Fitting a helical minibinder to an AbiEii toxin

How can a small protein cover an oily patch of surface while accommodating the charged groups around it? That is the problem posed by this site on a Rhizobium nucleotidyl transferase, the AbiEii toxin of a type IV toxin-antitoxin system. Its helices and strands offer aromatic and aliphatic side chains interspersed with acids and bases, and the binder approaches them with two helices. All structures and effects on binding described here come from computation, not experiment.

Target sequence: MIFDLRVPKDLGAFLRIVAEEMKVAPMLVEKDYWIMHCLYGLQQLEMQFELKGGTSLFKGYRIINRFSEDIDICIEPPEVMGVKTGPNHDKPAHREGRKAFYDWLAETITIDGIKSIERDTEFDNESYRSGGVRLYYAEAIGVRSDLKAGVLLEAGFEPH

Starting binder, 65 residues: SKFLKKLNKEELKIVKEMLENSKKIKNKLKEIIKKYPKDSSHYLIGKDYIRDPAFYIKLLERRIN

Modelled complex:
């Protein structure tokens, strides 16, 4: 049964086995599991995105040469939304459109096993060319962590 | 795609290392689940976890090529 796969007890037991085999903290394996699952879920929603370049790639590399704390992508808004993403689109209406896209993204994402999705406006920049969404899962490991809750999705419109 | 800025030499090195490590993780997960019955929770969760990194590997490959 698919809903049984992510029962915290069963998921936690497996993730601890993986952590032991790979000699990494179990909480990092849990975060990696959900990050990979969310990326796959975005693809299943037919979202058009690519991994960001530049310093964003380096953030992901630090944890265990793959595992990351967040998802950092360039995404293409649906054409029908008329979102203005060019470098000269600085009018208040253009910024409002980009902000509305992030709100729409948080309302539209549906990924199996994700319990709730919220905007994280701490990761919005002033021009709304970057914006944040948090995806929350039921924690299976349940230990103290310096990692922030859920999976952070940072989305922008230009590769870096 | 027009989103994608070409990676510099240092960034390419990092992405190639991430790609190789992702392949190793995927292979390690495959070895782990072989120990469990195919109808067990461990096997089914592991299959799920193997599928997702396969897509991540494709995303990394697109950044290299």
């Amino acid at each position: 049964m698919i809903f049984d796969l992510r029962v915290p007890k069963d998921l936690g037991a497996f993730l601890r086995i993986v952590a032991e085999e790979m000699k990494v903290a179990p909480m990092l394996v849990e975060k990696d599991y959900w990050i990979m699952h969310c990326l796959y879920g975005l693809q299943q929603l037919e979202m058009q995105f690519e991994l960001k370049g530049g310093t964003s790639l380096f953030k992901g590399y630090r944890i265990i040469n793959r595992f990351s704390e967040d998802i950092d992508i360039c995404i293409e808004p649906p054409e029908v939304m008329g979102v203005k993403t060019g470098p000269n689109h600085d009018k208040p209406a253009h910024r409002e459109g980009r902000k509305a896209f992030y709100d729409w993204l948080a309302e539209t994402i549906t990924i199996d096993g994700i319990k709730s999705i919220e905007r994280d406006t701490e990761f919005d920049n002033e021009s709304y060319r970057s914006g944040g969404v948090r995806l929350y899962y039921a924690e299976a490991i349940g230990v103290r962590s310096d990692l922030k809750a859920g999976v952070l999705l940072e989305a922008g419109f230009e590769p870096h | 795609s027009k989103f994608l800025k070409k990676l510099n030499k240092e960034e390419l090195k990092i992405v190639k290392e991430m790609l190789e490590n992702s392949k190793k993780i995927k292979n390690k997960l495959k070895e782990i689940i072989k120990k469990y019955p195919k109808d067990s929770s461990h096997y089914l969760i592991g299959k799920d976890y193997i599928r997702d990194p396969a897509f991540y590997i494709k995303l990394l490959e697109r950044r290299i090529n």

Each round makes substitutions in the parent sequence, the best binder up to that point.

Problem: What does I45V, in the binder's second helix, do?

Solution: The modelled interaction is about as strong as before, so the parent sequence stays. I45 lies against the target's L5, D10, L11 and F14. Valine, one carbon shorter, reaches only L5 and F14, which suggests that a smaller branched hydrophobe is enough here.

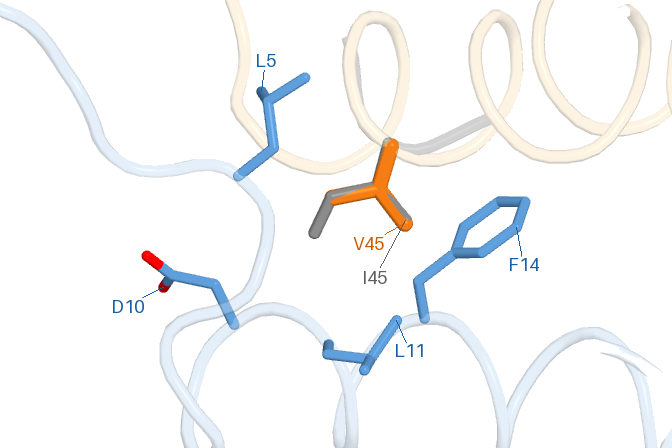
I45V near target L5, D10, L11 and F14, with the old side chain gray, the new one orange and target residues blue. Only one of the repeated predictions is pictured each time, with dashes for its possible hydrogen bonds; only those that persist from model to model count as bonds in the text.

Problem: How does the binder respond to E17V/R63I, one substitution in each helix?

Solution: Predicted stability hardly moves, and neither is kept. E17 hydrogen-bonds to target Y61, which valine only grazes. R63 hydrogen-bonds to the backbone of target L51, whereas isoleucine makes nonpolar contact with that residue. These polar links seem dispensable, although opposing effects could cancel.

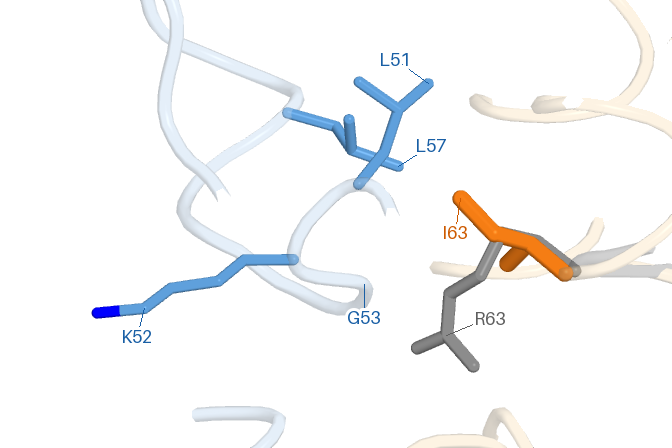
R63I beside target L51, K52, G53 and L57.

Problem: What follows from S41Y in the second helix?

Solution: The modelled interface holds level, and serine stays. S41 touches target D10; tyrosine also reaches L5 and L11 and hydrogen-bonds to their backbones. Meanwhile binder I32, H42 and L44 lose touch with target F14, A13 and L5, respectively, perhaps offsetting the gain.

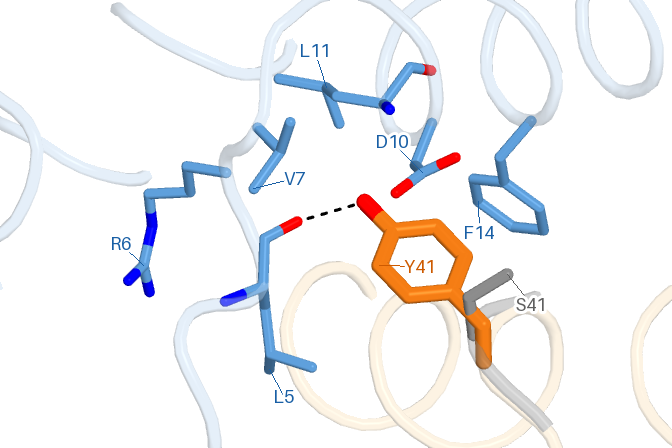
S41Y among target L5, R6, D10, L11 and F14.

Problem: What is the effect of L29N in the first helix?

Solution: The modelled interaction gets weaker, and the substitution is dropped. L29 rests on target F14 and V18. The variant adopts a different pose, with asparagine hydrogen-bonding to target Y40 and Q44. A polar amide probably suits the original oily patch poorly, and its new bonds do not make up the difference.

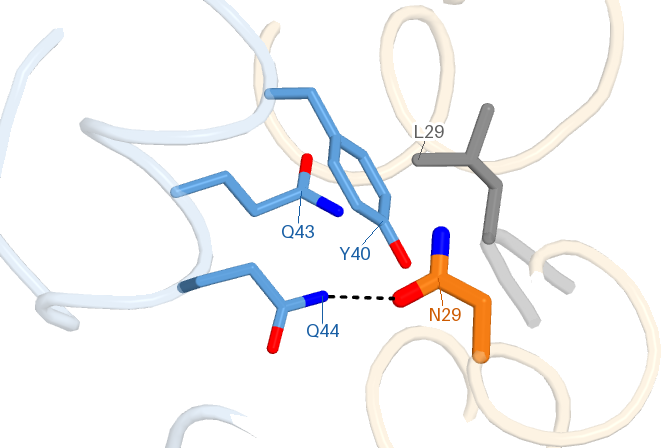
L29N with target Y40, Q43 and Q44, the old binder laid onto the new pose.

Problem: How does R51Q/L60D in the second helix fare?

Solution: The pair is predicted to destabilize the complex severely and is discarded. In the parent sequence, R51 leans on target Y40, near the like charge of R6, and L60 brushes target L51. The variant cannot be placed reliably. An aspartate beside a hydrophobic strand residue could be costly, but neither substitution is tested alone.

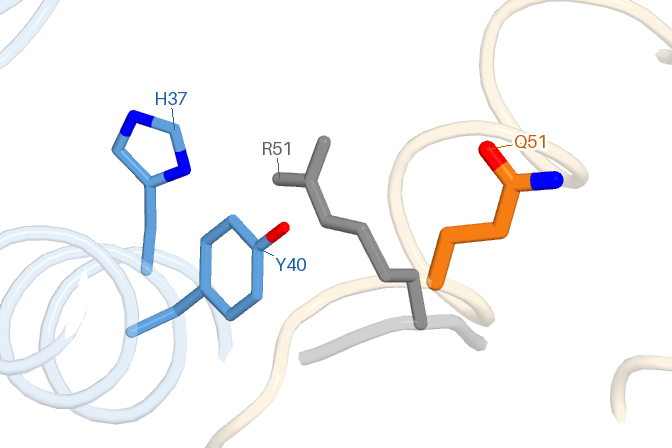
R51Q near target H37 and Y40, the variant laid onto the earlier pose.

Problem: What happens with I33M in the first helix?

Solution: The modelled interface deteriorates sharply, so isoleucine remains. I33 sits against target F14, while the methionine variant has no dependable binding arrangement. A compact, branched side chain may fit better than a long, flexible one, but this contact alone does not explain so large a loss.

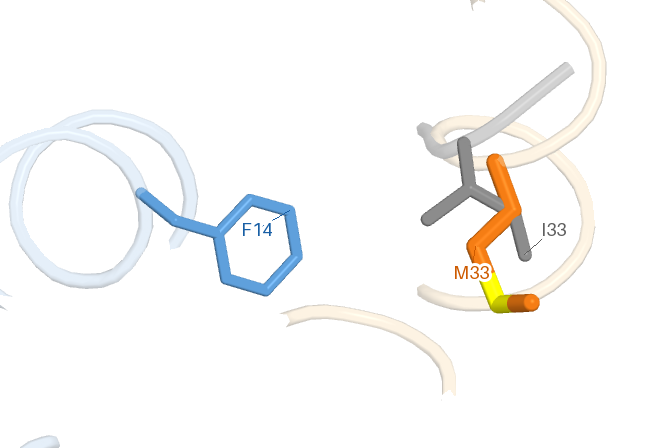
I33M beside target F14, the variant laid onto the earlier pose.

Problem: What comes of F55R in the second helix?

Solution: The modelled interaction gets much weaker, and the parent sequence stands. F55 nestles among target L39, Y40, Q43 and F49; with arginine, the prediction settles on no trustworthy pose. The likely cause is the exchange of an aromatic ring for a charge in largely nonpolar surroundings.

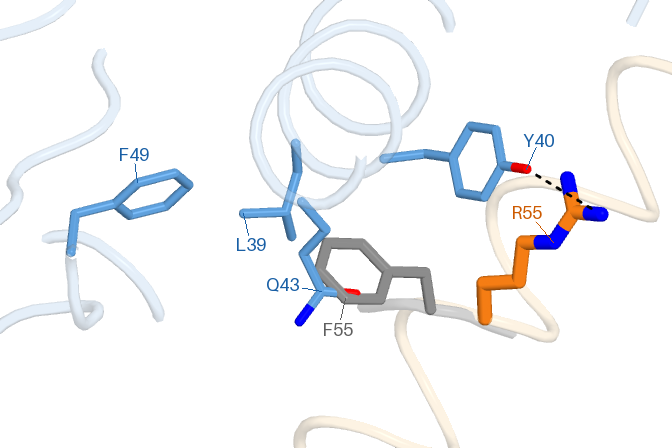
F55R among target L39, Y40, Q43 and F49.

Problem: What does R62A, late in the second helix, change?

Solution: Predicted binding is much the same, and alanine is not adopted. R62 forms a salt bridge with target E50, whereas alanine makes no lasting contact. Binder S1 and F3 now engage E50, so the bridge may contribute little or be replaceable.

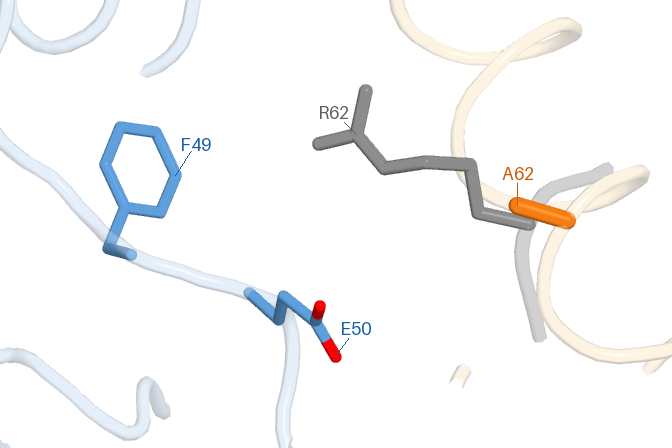
R62A next to target F49 and E50.

Problem: How does M18D in the first helix affect the complex?

Solution: It is predicted to stabilize the complex, and this variant becomes the parent sequence. M18 lies against target Y61, while aspartate contacts F58 instead. The neighboring target K59 may favor a negative charge, though no salt bridge appears in this round and the contact shift does not by itself explain the gain.

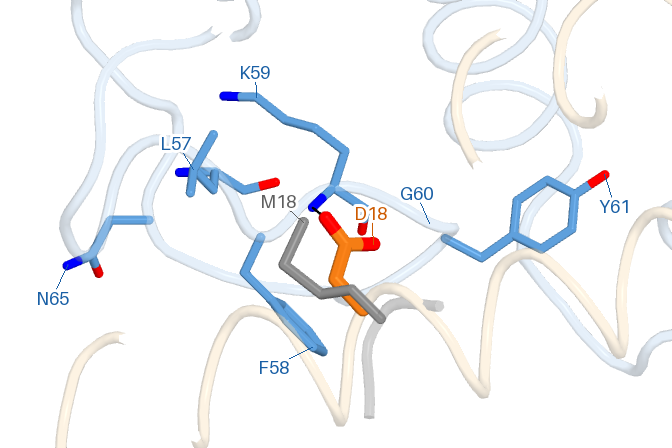
M18D near target L57, F58, K59 and Y61.

Problem: What is the result of H42F in the second helix?

Solution: The modelled interface is essentially unchanged, so histidine is retained. Both rings touch target A13, F14 and I17. The position appears to accept either flat side chain, with no reward for extra hydrophobicity.

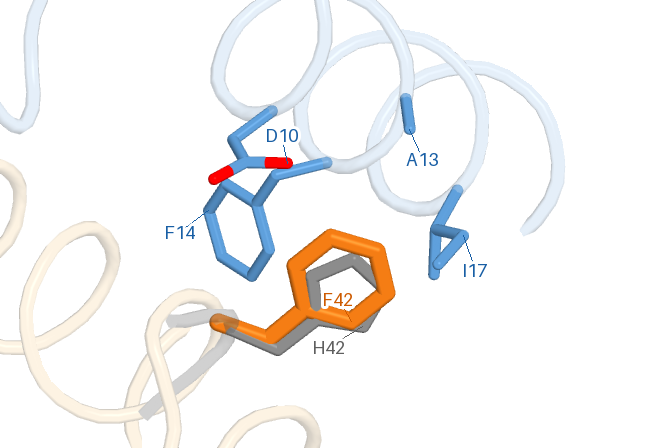
H42F against target D10, A13, F14 and I17.

Problem: What do the paired substitutions K35R/D52N do?

Solution: The modelled interaction gets stronger, and both enter the parent sequence. R35 preserves the salt bridge that K35 makes with target E21. N52, like D52, touches target M36 and H37, but hydrogen-bonds to the backbone of Y33 instead of to H37. Elsewhere, binder Y49 gains contact with target F14 and loses its hydrogen bond to D32. Removing a charge beside M36 may help, but the credit cannot be divided between the substitutions.

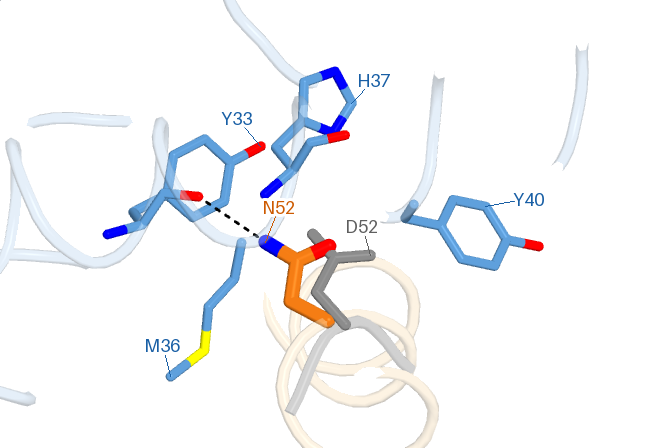
D52N with target Y33, M36, H37 and Y40.

Problem: How does P53V in the second helix play out?

Solution: The modelled interface improves, and valine is carried forward. Both residues contact target M36. Valine supplies the backbone NH that proline lacks, which may let the helix settle differently. Contacts do shift farther away: binder L29, S41 and L44 pick up target M22, D10 and L5, respectively, while a few others lapse.

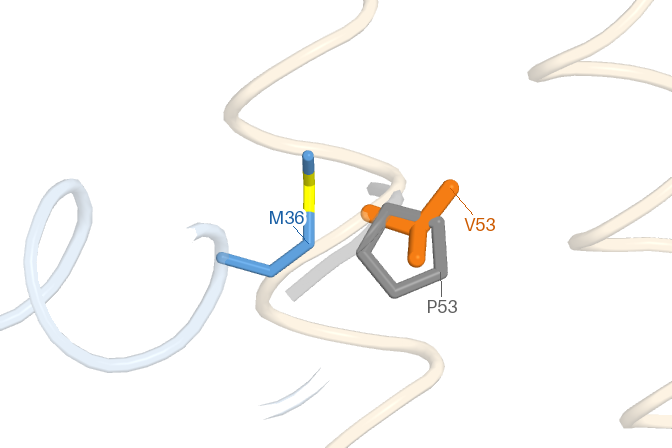
P53V beside target M36.

Problem: What about F3L/R51K, in the opening loop and second helix?

Solution: There is no real change in predicted stability, and the pair is set aside. F3 only skims target E158 and P159, whereas leucine meets E76. K51 keeps the positive charge of R51 and its contact with target Y40. A peripheral change combined with a conservative one plausibly leaves little to alter.

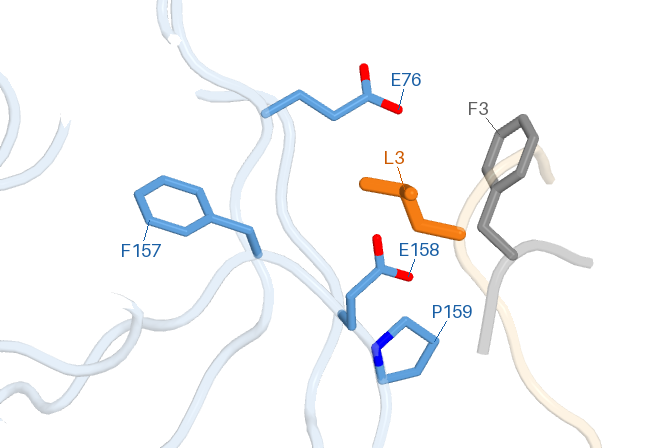
F3L near target E76, F157, E158 and P159.

Problem: What does the charge reversal R63E produce?

Solution: The modelled interaction stays comparable, and the parent sequence keeps arginine. Glutamate still touches target L51 but gives up the hydrogen bond to its backbone and sits near the similarly charged E50. As round 2 also suggests, this position near the chain's end seems permissive, perhaps because water can screen the repulsion.

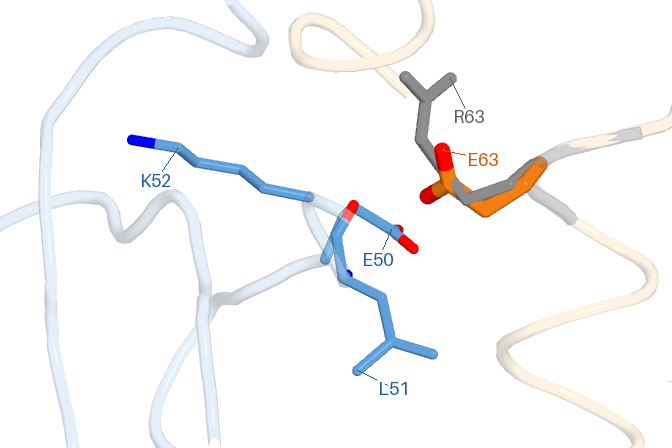
R63E alongside target E50, L51 and K52.

Problem: How does N52Y in the second helix compare?

Solution: The modelled interface comes out about even, so asparagine stays. In the current parent sequence, N52 touches target M36 and Y40. Tyrosine adds Y33 and H37, hydrogen-bonding to the latter, but the salt bridge from binder D48 to target R6 disappears. The gains and losses may balance.

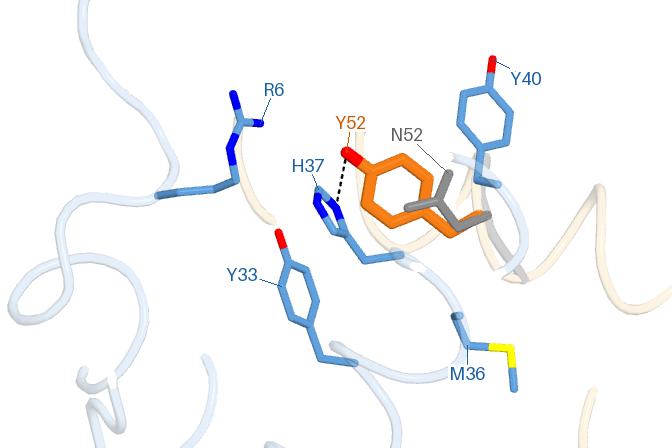
N52Y among target R6, Y33, M36, H37 and Y40.

Problem: What follows from I25S in the first helix?

Solution: Predicted binding is nearly unaffected, and serine is not taken up. I25 contacts target M22 and F58, while serine scarcely reaches M22. This hydrophobic contact apparently matters less than that of binder L29, a turn farther along the helix.

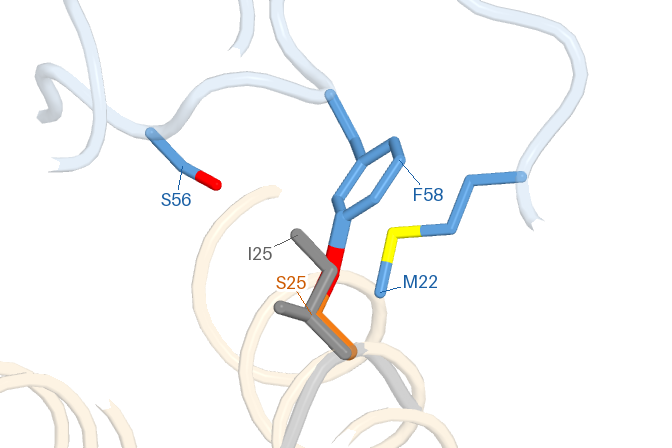
I25S near target M22, S56 and F58.

Problem: What is the effect of N21W/S41K, one in each helix?

Solution: The complex is predicted to be about as stable as before, leaving the parent sequence in place. N21 makes only glancing contact with target K59, whereas tryptophan lies against M22 and F58. K41 adds a salt bridge to target D10, which serine merely touches. Binder L29 and L44 lose target M22 and L5, respectively, so new contacts may simply displace old ones.

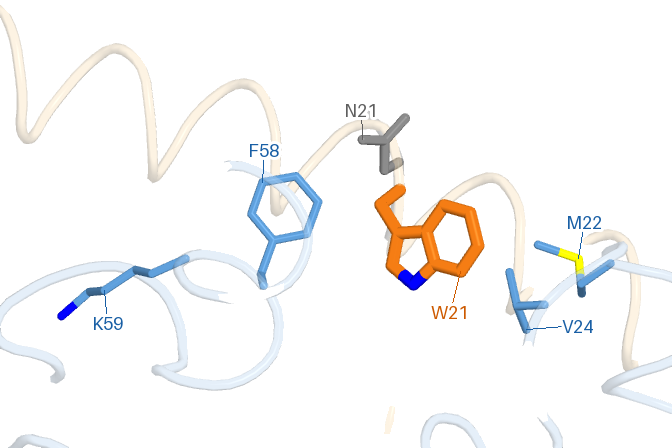
N21W with target M22, V24, F58 and K59.

The best design carries M18D/K35R/D52N/P53V. Its modelled interaction is much stronger than that of the starting binder, and its interface is predicted with confidence.

Final sequence: SKFLKKLNKEELKIVKEDLENSKKIKNKLKEIIKRYPKDSSHYLIGKDYIRNVAFYIKLLERRIN

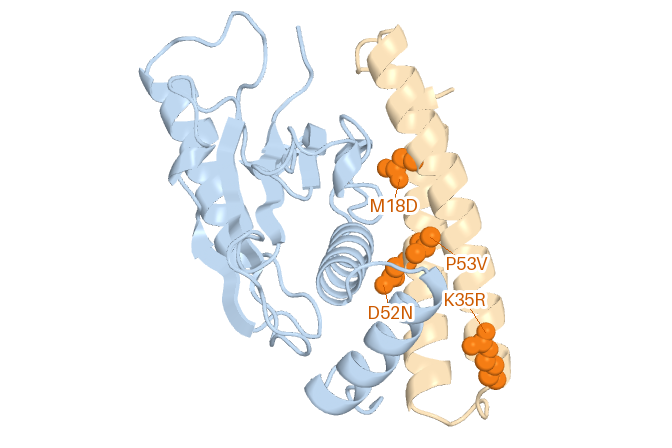
The final complex, with the target pale blue, the binder pale orange and side chains that differ from the start as orange spheres.

What, then, does this target want? The predictions favor hydrophobic coverage of two patches. Around target F14 and V18, the binder offers aliphatic L29 and I33, supported by I45, where valine also serves, and a ring at position 42. Across target M36, L39, Y40, F49 and L51, it offers aromatic F55 and Y56, with V53, L59 and L60 alongside. Valine is preferred to proline at 53, and uncharged asparagine and tyrosine do about equally well at 52.

Polar groups complete the final model. Binder D18 forms a salt bridge with target K59 and a hydrogen bond to the T55 backbone, while binder R35 and D48 pair with target E21 and R6. Binder positions 25, 41, 62 and 63 tolerate quite different side chains, and added contacts alone do not ensure a predicted gain. The predictions argue against asparagine at 29, methionine at 33, arginine at 55 and the combination R51Q/L60D.